Mutations in a nanobody against a DUF5318 domain-containing protein

The nanobody covered a surface of strands, helices and loops on a DUF5318 domain-containing protein from an Acidimicrobiaceae bacterium. All structures and binding outcomes described here were computed rather than measured.

Target sequence: MAIGPATRGLVPDPRPADVDYRLVRQGRLTAFRNGVLARDLVCDAQPMLRRNAHHCGKRTGETCPVCEEYELAHVVYVFGPRLPAHGRCLSAPGELARYDARPGTFAVYTVEVCAACAWNHLVRVSSIGRG

Starting nanobody: QVQLVESGGGLVQAGGSLRLSCAASGITLSIYFVAWYRQDPGKQRALVARIFPGDITIYDDSVKGRFTISRDNAKNTVHLQMNSLKPEDTAVYYCNAELGPFQPGYWGQGTQVTVSS

The two are predicted to dock like this:
């Protein structure tokens, strides 16, 4: 039995070629906690992103680092040929695998979002497709 | 203040080349996805090319193989190398930088590209 591709779930598995935003995230949180960044500059998820986190997000088991009360969700967007300029939010397992099987190169954004307080940050950017 | 400034446009004969530049101040482009859009008279802006963090690139089908988007992080600049230019490539080209989905983005004022027969 073959192991399925890293794109079988809703959220892509991390790969070495991915761009990881963990250090950038830590820097923004440190600036917020030290009073350098105001809360409304870190809790700035737009309404559509918050809605997508609520309806389409994958639960993380991790608590929001700003409000410290609600669980973070991962929201996945795909960008690429013949897709809207603002990307397409994925809502179902298997969608990543369909894009991964297509000709071309697709960028996949994994975003963490607190739907309650509007904290949001990139987690990583991945590349999929048969390009 | 955040500012994106395009340069490198102009008049060129068909088959020629141009190199557009988008220089940023007030933000670090390396963490933004940066795109070139074009606008034809009377039409909405259309995506030409986009570069993501980690240098993943996406192109409109009409420019694949002719245009190359690239990033120079040391100069905080993104470029569009435009080769084998056609009269159809005539448009105003705009630089756009966004940090994530549905986040406010920044736009430059545009640079005119004109390709003569």
């Amino acid at each position: 039995m073959a192991i399925g591709p890293a794109t079988r779930g809703l959220v892509p598995d991390p790969r070495p070629a991915d761009v990881d935003y963990r250090l950038v995230r830590q820097g923004r949180l440190t600036a917020f906690r030290n009073g350098v960044l105001a809360r409304d500059l870190v809790c700035d998820a737009q309404p559509m992103l918050r809605r997508n986190a609520h309806h389409c997000g994958k639960r993380t088991g991790e608590t929001c680092p700003v409000c410290e009360e609600y669980e973070l969700a991962h929201v996945v967007y795909v960008f690429g040929p013949r897709l809207p300029a603002h990307g397409r939010c994925l809502s179902a397992p298997g969608e990543l695998a369909r894009y991964d099987a297509r000709p071309g190169t697709f960028a996949v954004y994994t975003v963490e979002v607190c739907a309650a307080c509007a904290w949001n940050h990139l987690v990583r950017v991945s590349s999929i497709g048969r390009g | 203040q955040v500012q994106l400034v395009e340069s490198g446009g102009g008049l060129v004969q068909a088959g020629g080349s141009l190199r557009l530049s988008c220089a940023a101040s007030g933000i670090t482009l390396s963490i933004y996805f940066v795109a070139w859009y074009r606008q034809d008279p009377g039409k909405q802006r259309a995506l030409v090319a986009r570069i993501f963090p980690g240098d993943i690139t996406i192109y409109d089908d009409s420019v694949k193989g002719r245009f190359t988007i690239s990033r120079d992080n040391a100069k905080n600049t993104v470029h569009l190398q435009m080769n084998s230019l056609k009269p159809e490539d005539t448009a105003v080209y705009y630089c756009n930088a966004e940090l994530g989905p549905f986040q406010p983005g920044y736009w430059g004022q545009g640079t005119q590209v004109t390709v003569s027969s």

Numbering is sequential along each chain, not by an antibody scheme. Target residues are labelled as such, and all others belong to the binder. Initially, F33 in CDR1, F52 in CDR2 and P101 in CDR3 converged on target Y109, with the latter two also meeting target F79. This sequence was the first working design.

Round 1. With I56F/I58M/G100D/Q103L applied, predicted binding was greatly reduced. In CDR2, I56 had touched target S127 and I58 target G80. In CDR3, G100 had grazed target Y109, and Q103 had hydrogen-bonded to target N120. The variant could not be placed reliably, and no single mutation could be blamed.

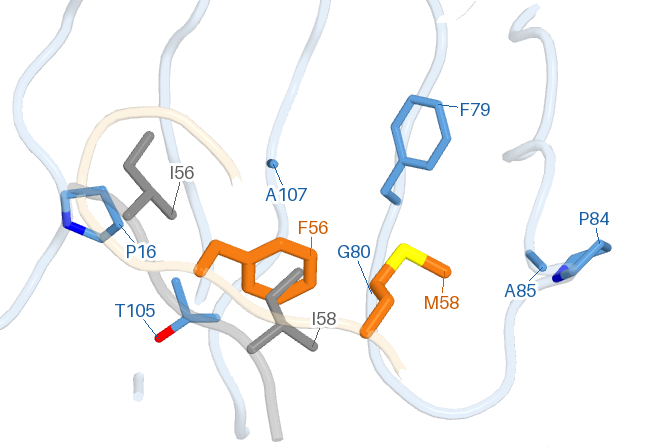
I56F and I58M, with old side chains gray, new ones orange and target residues, including F79, G80 and A107, blue. Dashes in these pictures mark polar contacts in a single prediction; the discussion ignores those that don't recur across predictions.

Round 2. Predicted affinity after I56S was reduced. Serine is smaller and more polar than the isoleucine that had rested against target S127, so lost nonpolar contact was a plausible cause, although the model gave no dependable pose to confirm it.

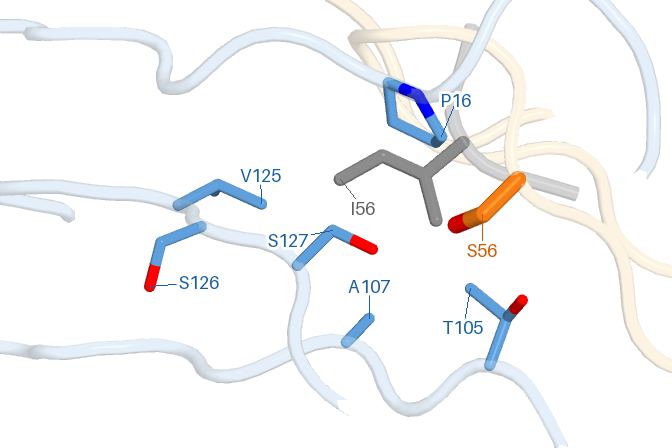
I56S with target A107, V125, S126 and S127.

Round 3. When the binder carried G54P/L99R, its predicted affinity rose sharply. In CDR3, L99 had only brushed target Y109 and L122. R99 formed a salt bridge with target D44, a backbone hydrogen bond to target Y109 and a hydrogen bond to target N120, despite lying against the like-charged target R28. In CDR2, P54 met target A17, where glycine had skimmed target V19. The polar contacts suggested arginine as the main contributor, but it was not tested alone. The variant became the working design.

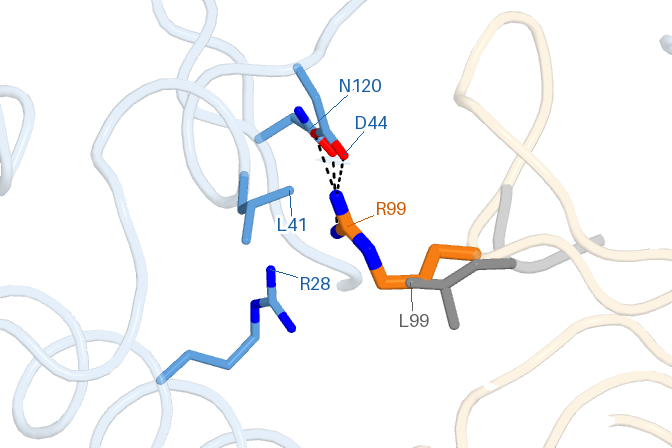
L99R with target R28, L41, D44 and N120.

Round 4. Next to the working design, the R99L/P104Q variant was predicted to bind far worse. Leucine lay against target Y21 and gave up arginine's salt bridge and hydrogen bonds. In CDR3, Q104 only grazed target Q46, whereas proline had rested on target D44. Both changes plausibly loosened the hold around that aspartate.

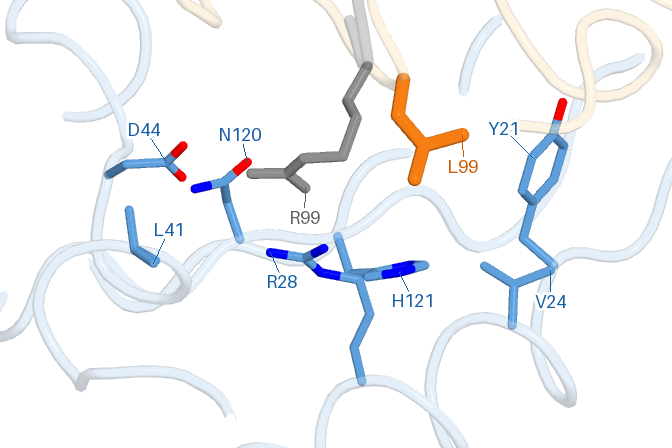
R99L with target residues including Y21, R28, D44 and N120.

Round 5. Adding R50Y/P53R was expected to make binding much weaker. In CDR2, R50 had hydrogen-bonded to the backbone of target A85, and P53 had sat against target Y21 and L122. A long, charged side chain may have suited that nonpolar site poorly, but no reliable pose emerged and the mutations were not separated.

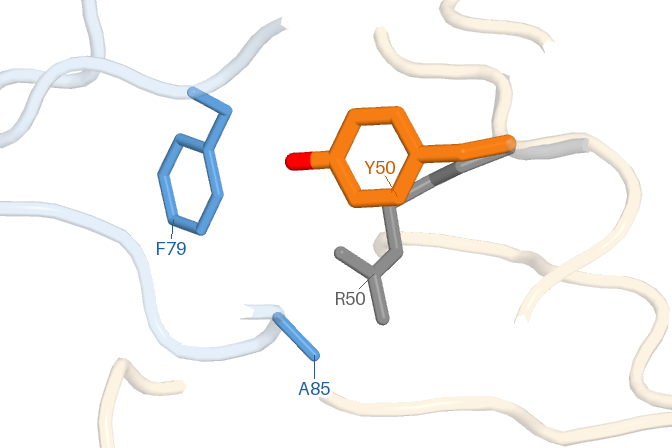
R50Y laid onto the earlier design's pose, with target F79 and A85.

Round 6. Variant R99P showed a large loss in predicted affinity and could not be docked with confidence. Proline has neither the charge to pair with target D44 nor a backbone NH, and it restricts loop shape. Any of these could have mattered.

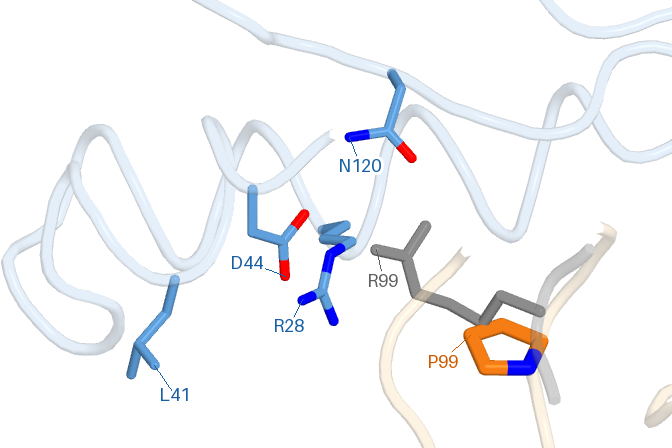
R99P with target R28, L41, D44 and N120.

Round 7. With I56Y applied, modelled binding was reduced. Isoleucine had by now been lying across target A107, V125, S126 and S127. Tyrosine retained only target A107, and the binder shifted. Together with the serine result, this suggested that the site suited a medium-sized aliphatic side chain.

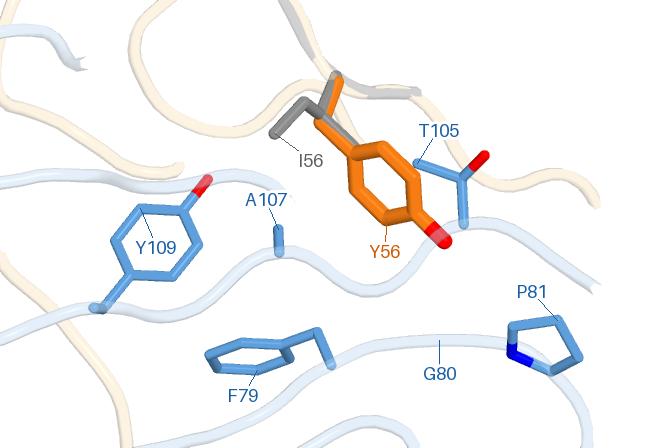
I56Y, with the old binder laid onto the new pose, and target residues including F79, T105 and A107.

Round 8. Predicted affinity after P104Y was improved. Tyrosine lay against target D44, as proline had. R99 gained hydrogen bonds to the backbone of target L41 and N120, while Q103 lost its bond to target N120. The benefit may therefore have come partly from resettling CDR3. The mutation was carried forward.

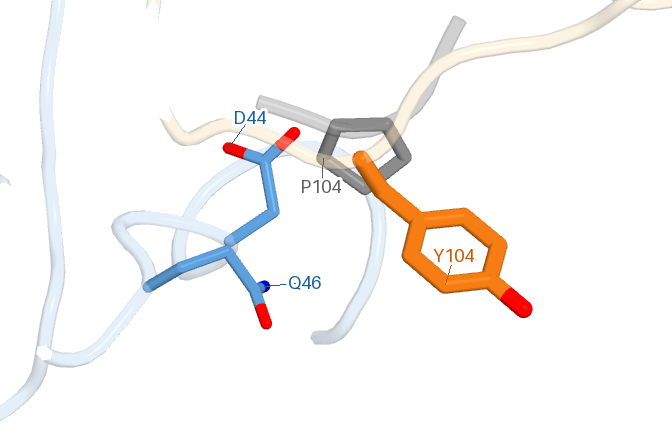
P104Y with target D44 and Q46.

Round 9. When the binder carried F33M/P54G/E98M/F102H, its predicted affinity rose. M33 preserved phenylalanine's contacts with target F79 and Y109. The restored G54 made a backbone hydrogen bond to target Y21, replacing proline's contact with target V19. Position 98 in CDR3 had no steady contact before or after. H102 stayed against target M48, Y77 and H86, but lacked phenylalanine's contact with target L49 and backbone bond to target Q46. No mutation could be credited individually, and all four entered the working design.

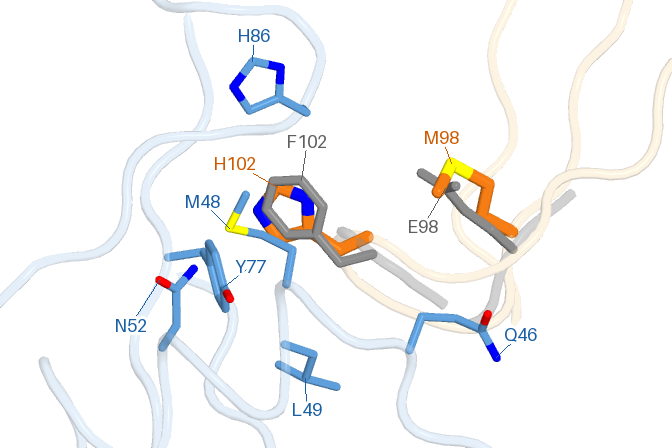
F102H and E98M, with target residues including M48, Y77 and H86.

Round 10. Next to the working design, the I58E/R99L/P101F/H102Q variant was predicted to bind worse. F101 added target L49 and V111 to proline's aromatic partners. However, E58 lost target F79, L99 traded the salt bridge for contact with target Y21 and L122, and Q102 left the patch around target M48. The binder shifted, and the wider reach of F101 apparently did not compensate.

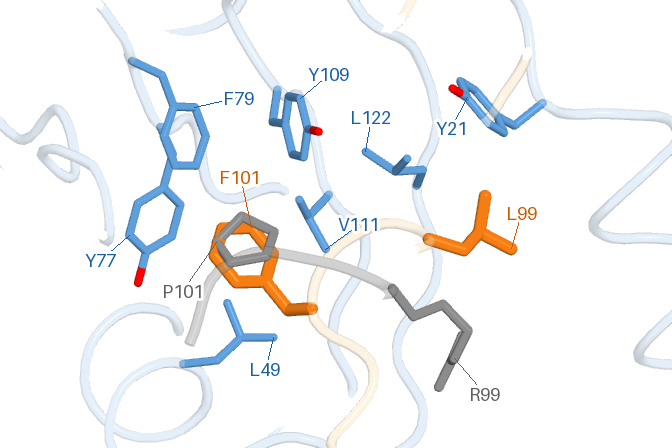
P101F and R99L, with target residues including Y21, Y77, F79 and Y109.

Round 11. Adding R50F/I58V/R99Q/H102E was expected to make binding much weaker. F50 touched target A85 without arginine's hydrogen bond, and the shorter V58 no longer reached target F79. Neutral Q99 made only glancing contacts and no salt bridge. E102 lost target H86 and set a carboxylate against target M48, L49 and Y77, probably an unfavorable environment. The individual costs were unresolved.

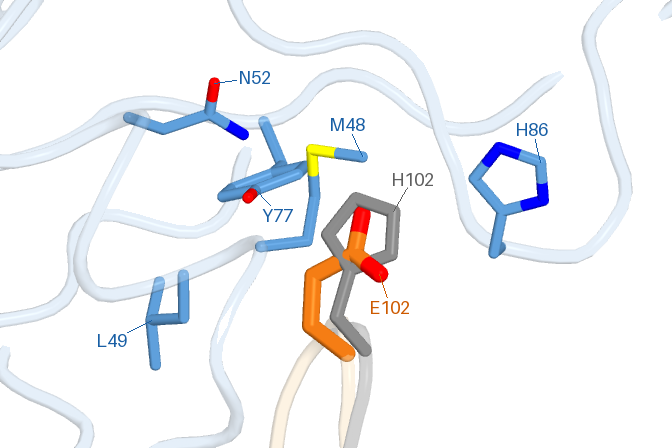
H102E with target M48, L49, N52, Y77 and H86.

Round 12. Variant H102L showed essentially no change in predicted affinity. Leucine kept histidine's contacts with target M48, Y77 and H86 and added target L49. Covering this largely nonpolar patch seemed not to require a ring. The working design retained histidine.

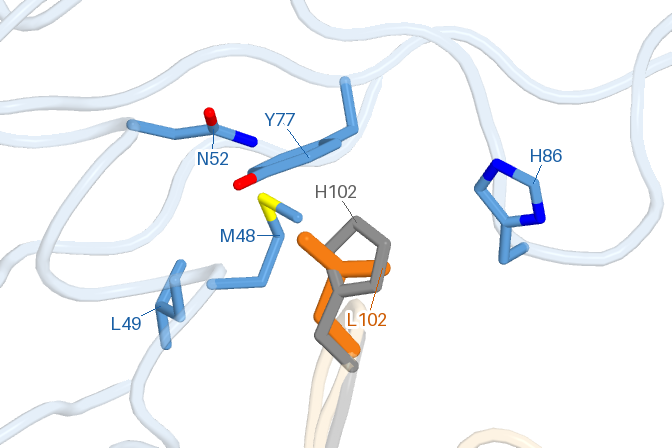
H102L with target M48, L49, N52, Y77 and H86.

Round 13. With I56D/I58E/R99L/P101F applied, predicted binding was greatly reduced. Acids replaced the isoleucines that had covered target V125 and F79, leucine removed the charge facing target D44, and a bulky ring replaced the proline beside target Y77. Without a trustworthy pose, these remained only possible causes.

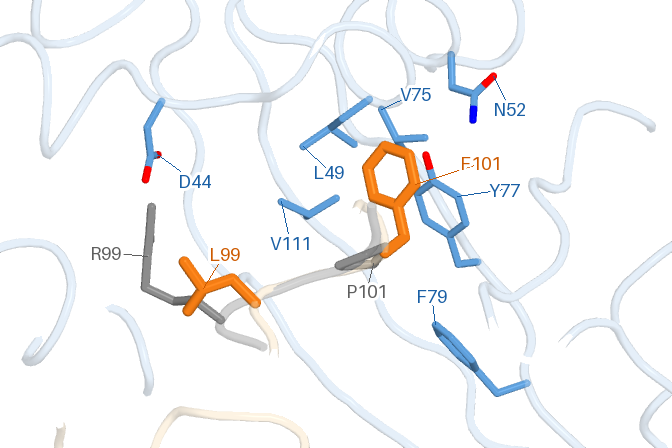
P101F and R99L laid onto the earlier design's pose, with target residues including D44, Y77 and F79.

Round 14. Predicted affinity after D55G/R99L/H102G/Y104P was reduced. Position 55 in CDR2 had no steady contact either way. L99 touched target L122 but lost the salt bridge, and G102 had no side chain to cover target M48, Y77 and H86. P104 lost the hydrogen bond that tyrosine had by then formed with target Q46. The binder shifted, consistent with a weakened CDR3 anchor.

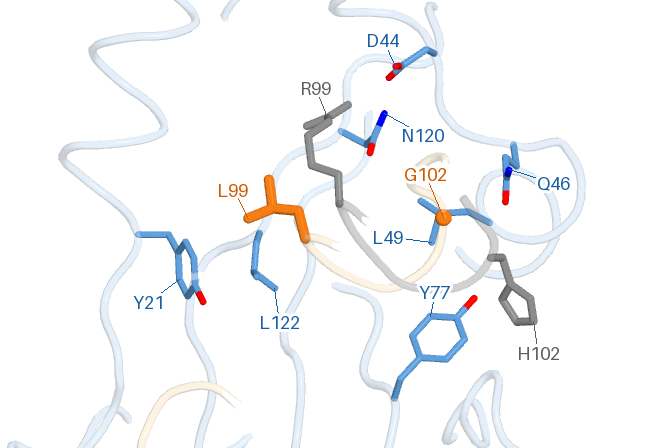
H102G and R99L, with target residues including D44, Q46, Y77 and L122.

Round 15. When the binder carried P53W, its predicted affinity fell. Proline had nestled against target Y21, L122 and V125. Tryptophan kept target V125 and reached target A17, V19, S126 and S127, with a backbone hydrogen bond to target Y109. The binder moved, however, and R50 and G54 lost their hydrogen bonds, suggesting that the large ring displaced its neighbors.

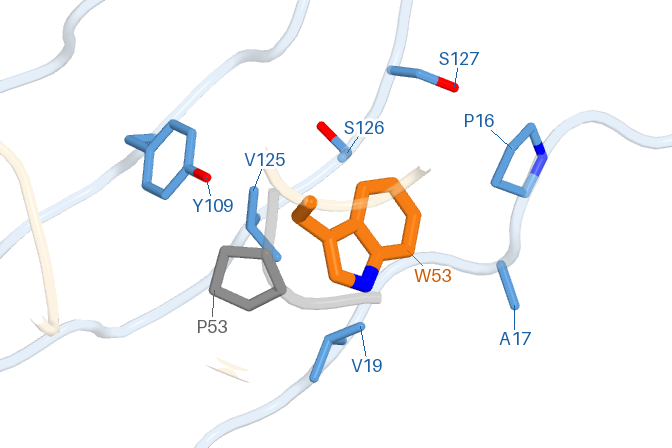
P53W with target residues including A17, V19, Y109 and V125.

Round 16. Next to the working design, the M98Q/R99L/H102G/Q103K variant was predicted to bind worse. Position 98 still had no steady contact, while L99 and G102 again gave up their predecessors' main interactions. K103 replaced glutamine's hydrogen bonds to the backbone of target D44 and Q46 with a salt bridge to target D44, near the like-charged target R28. The pose shifted, and the relocated charge was apparently not enough to offset the losses.

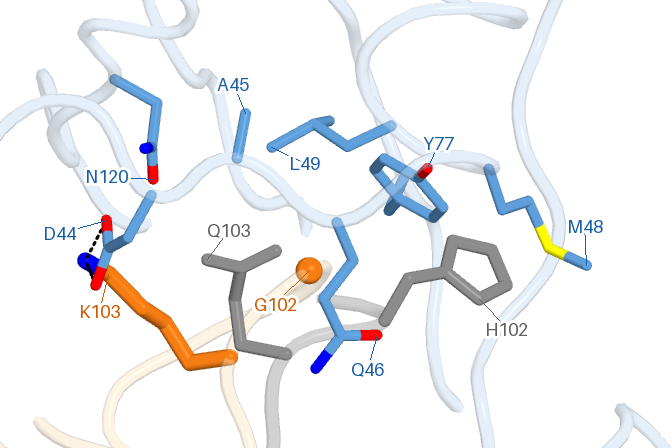
Q103K and H102G, with target residues including D44, Q46, M48 and Y77.

Round 17. Adding M33L/R99L/H102G/Y104Q was expected to make binding much weaker. L33 kept target Y109 but lost target F79. L99 lay against target Y21 and H121 without a salt bridge, G102 made only a backbone bond to target Q46, and Q104 merely brushed target D44 and Q46. The binder shifted, probably because several supports weakened together.

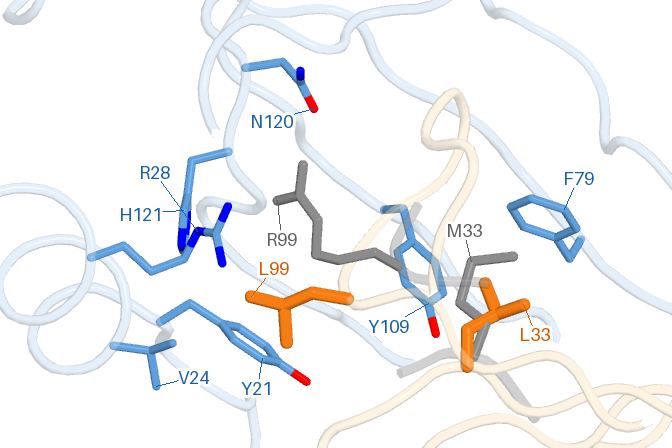
R99L and M33L, with target residues including Y21, R28, F79 and Y109.

Round 18. Variant P53H showed a large loss in predicted affinity. Histidine kept proline's partners and added hydrogen bonds to target Y109, but F52 and I56 lost target V125, and G54 lost its bond to target Y21. As with tryptophan, a larger residue seemed to disturb CDR2, although the contacts did not explain the size of the drop.

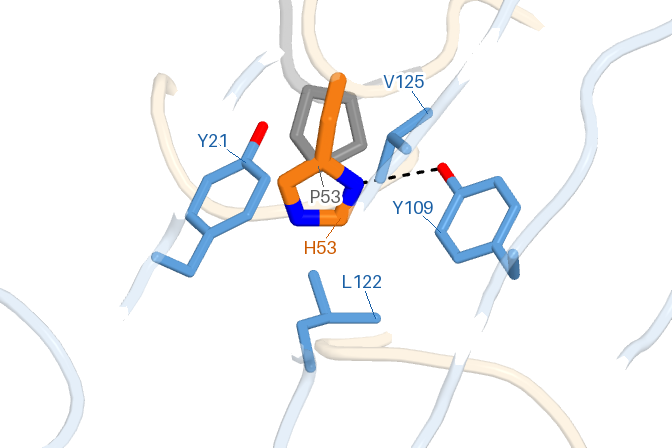
P53H with target Y21, Y109, L122 and V125.

The best design overall came from round 9 and carried F33M/E98M/L99R/F102H/P104Y relative to the start. It had a confidently modelled interface and was predicted to bind far better than the starting nanobody.

Final nanobody: QVQLVESGGGLVQAGGSLRLSCAASGITLSIYMVAWYRQDPGKQRALVARIFPGDITIYDDSVKGRFTISRDNAKNTVHLQMNSLKPEDTAVYYCNAMRGPHQYGYWGQGTQVTVSS

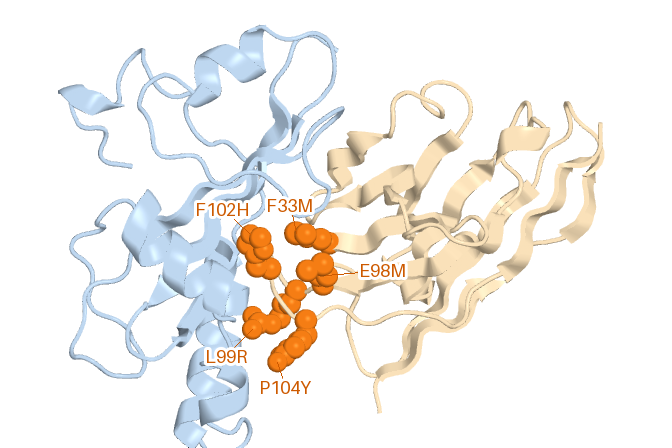
The final complex, with the target pale blue, the binder pale orange and side chains that differ from the start shown as orange spheres.

The predictions favored a nonpolar center with polar anchors beside it. M33, F52, I58 and P101 covered the region around target F79 and Y109, although their individual importance was not isolated. Compact proline was favored at 53, against target Y21, L122 and V125, and isoleucine at 56, against target A107 and V125. At 102, histidine or leucine covered target M48, Y77 and H86 about equally well.

On the polar side, the predictions favored arginine at 99, paired with target D44, and tyrosine at 104, beside target Q46. The best design also retained the R50 hydrogen bond to target A85 and a salt bridge from framework D61 to target R82. The models argued against replacing R99, putting bulky rings at 53, or using serine or tyrosine at 56. Acids at 56, 58 or 102 and glycine at 102 were also suspect, but appeared only alongside other mutations. Extra contacts from a larger side chain did not improve predicted binding when its neighbors lost theirs.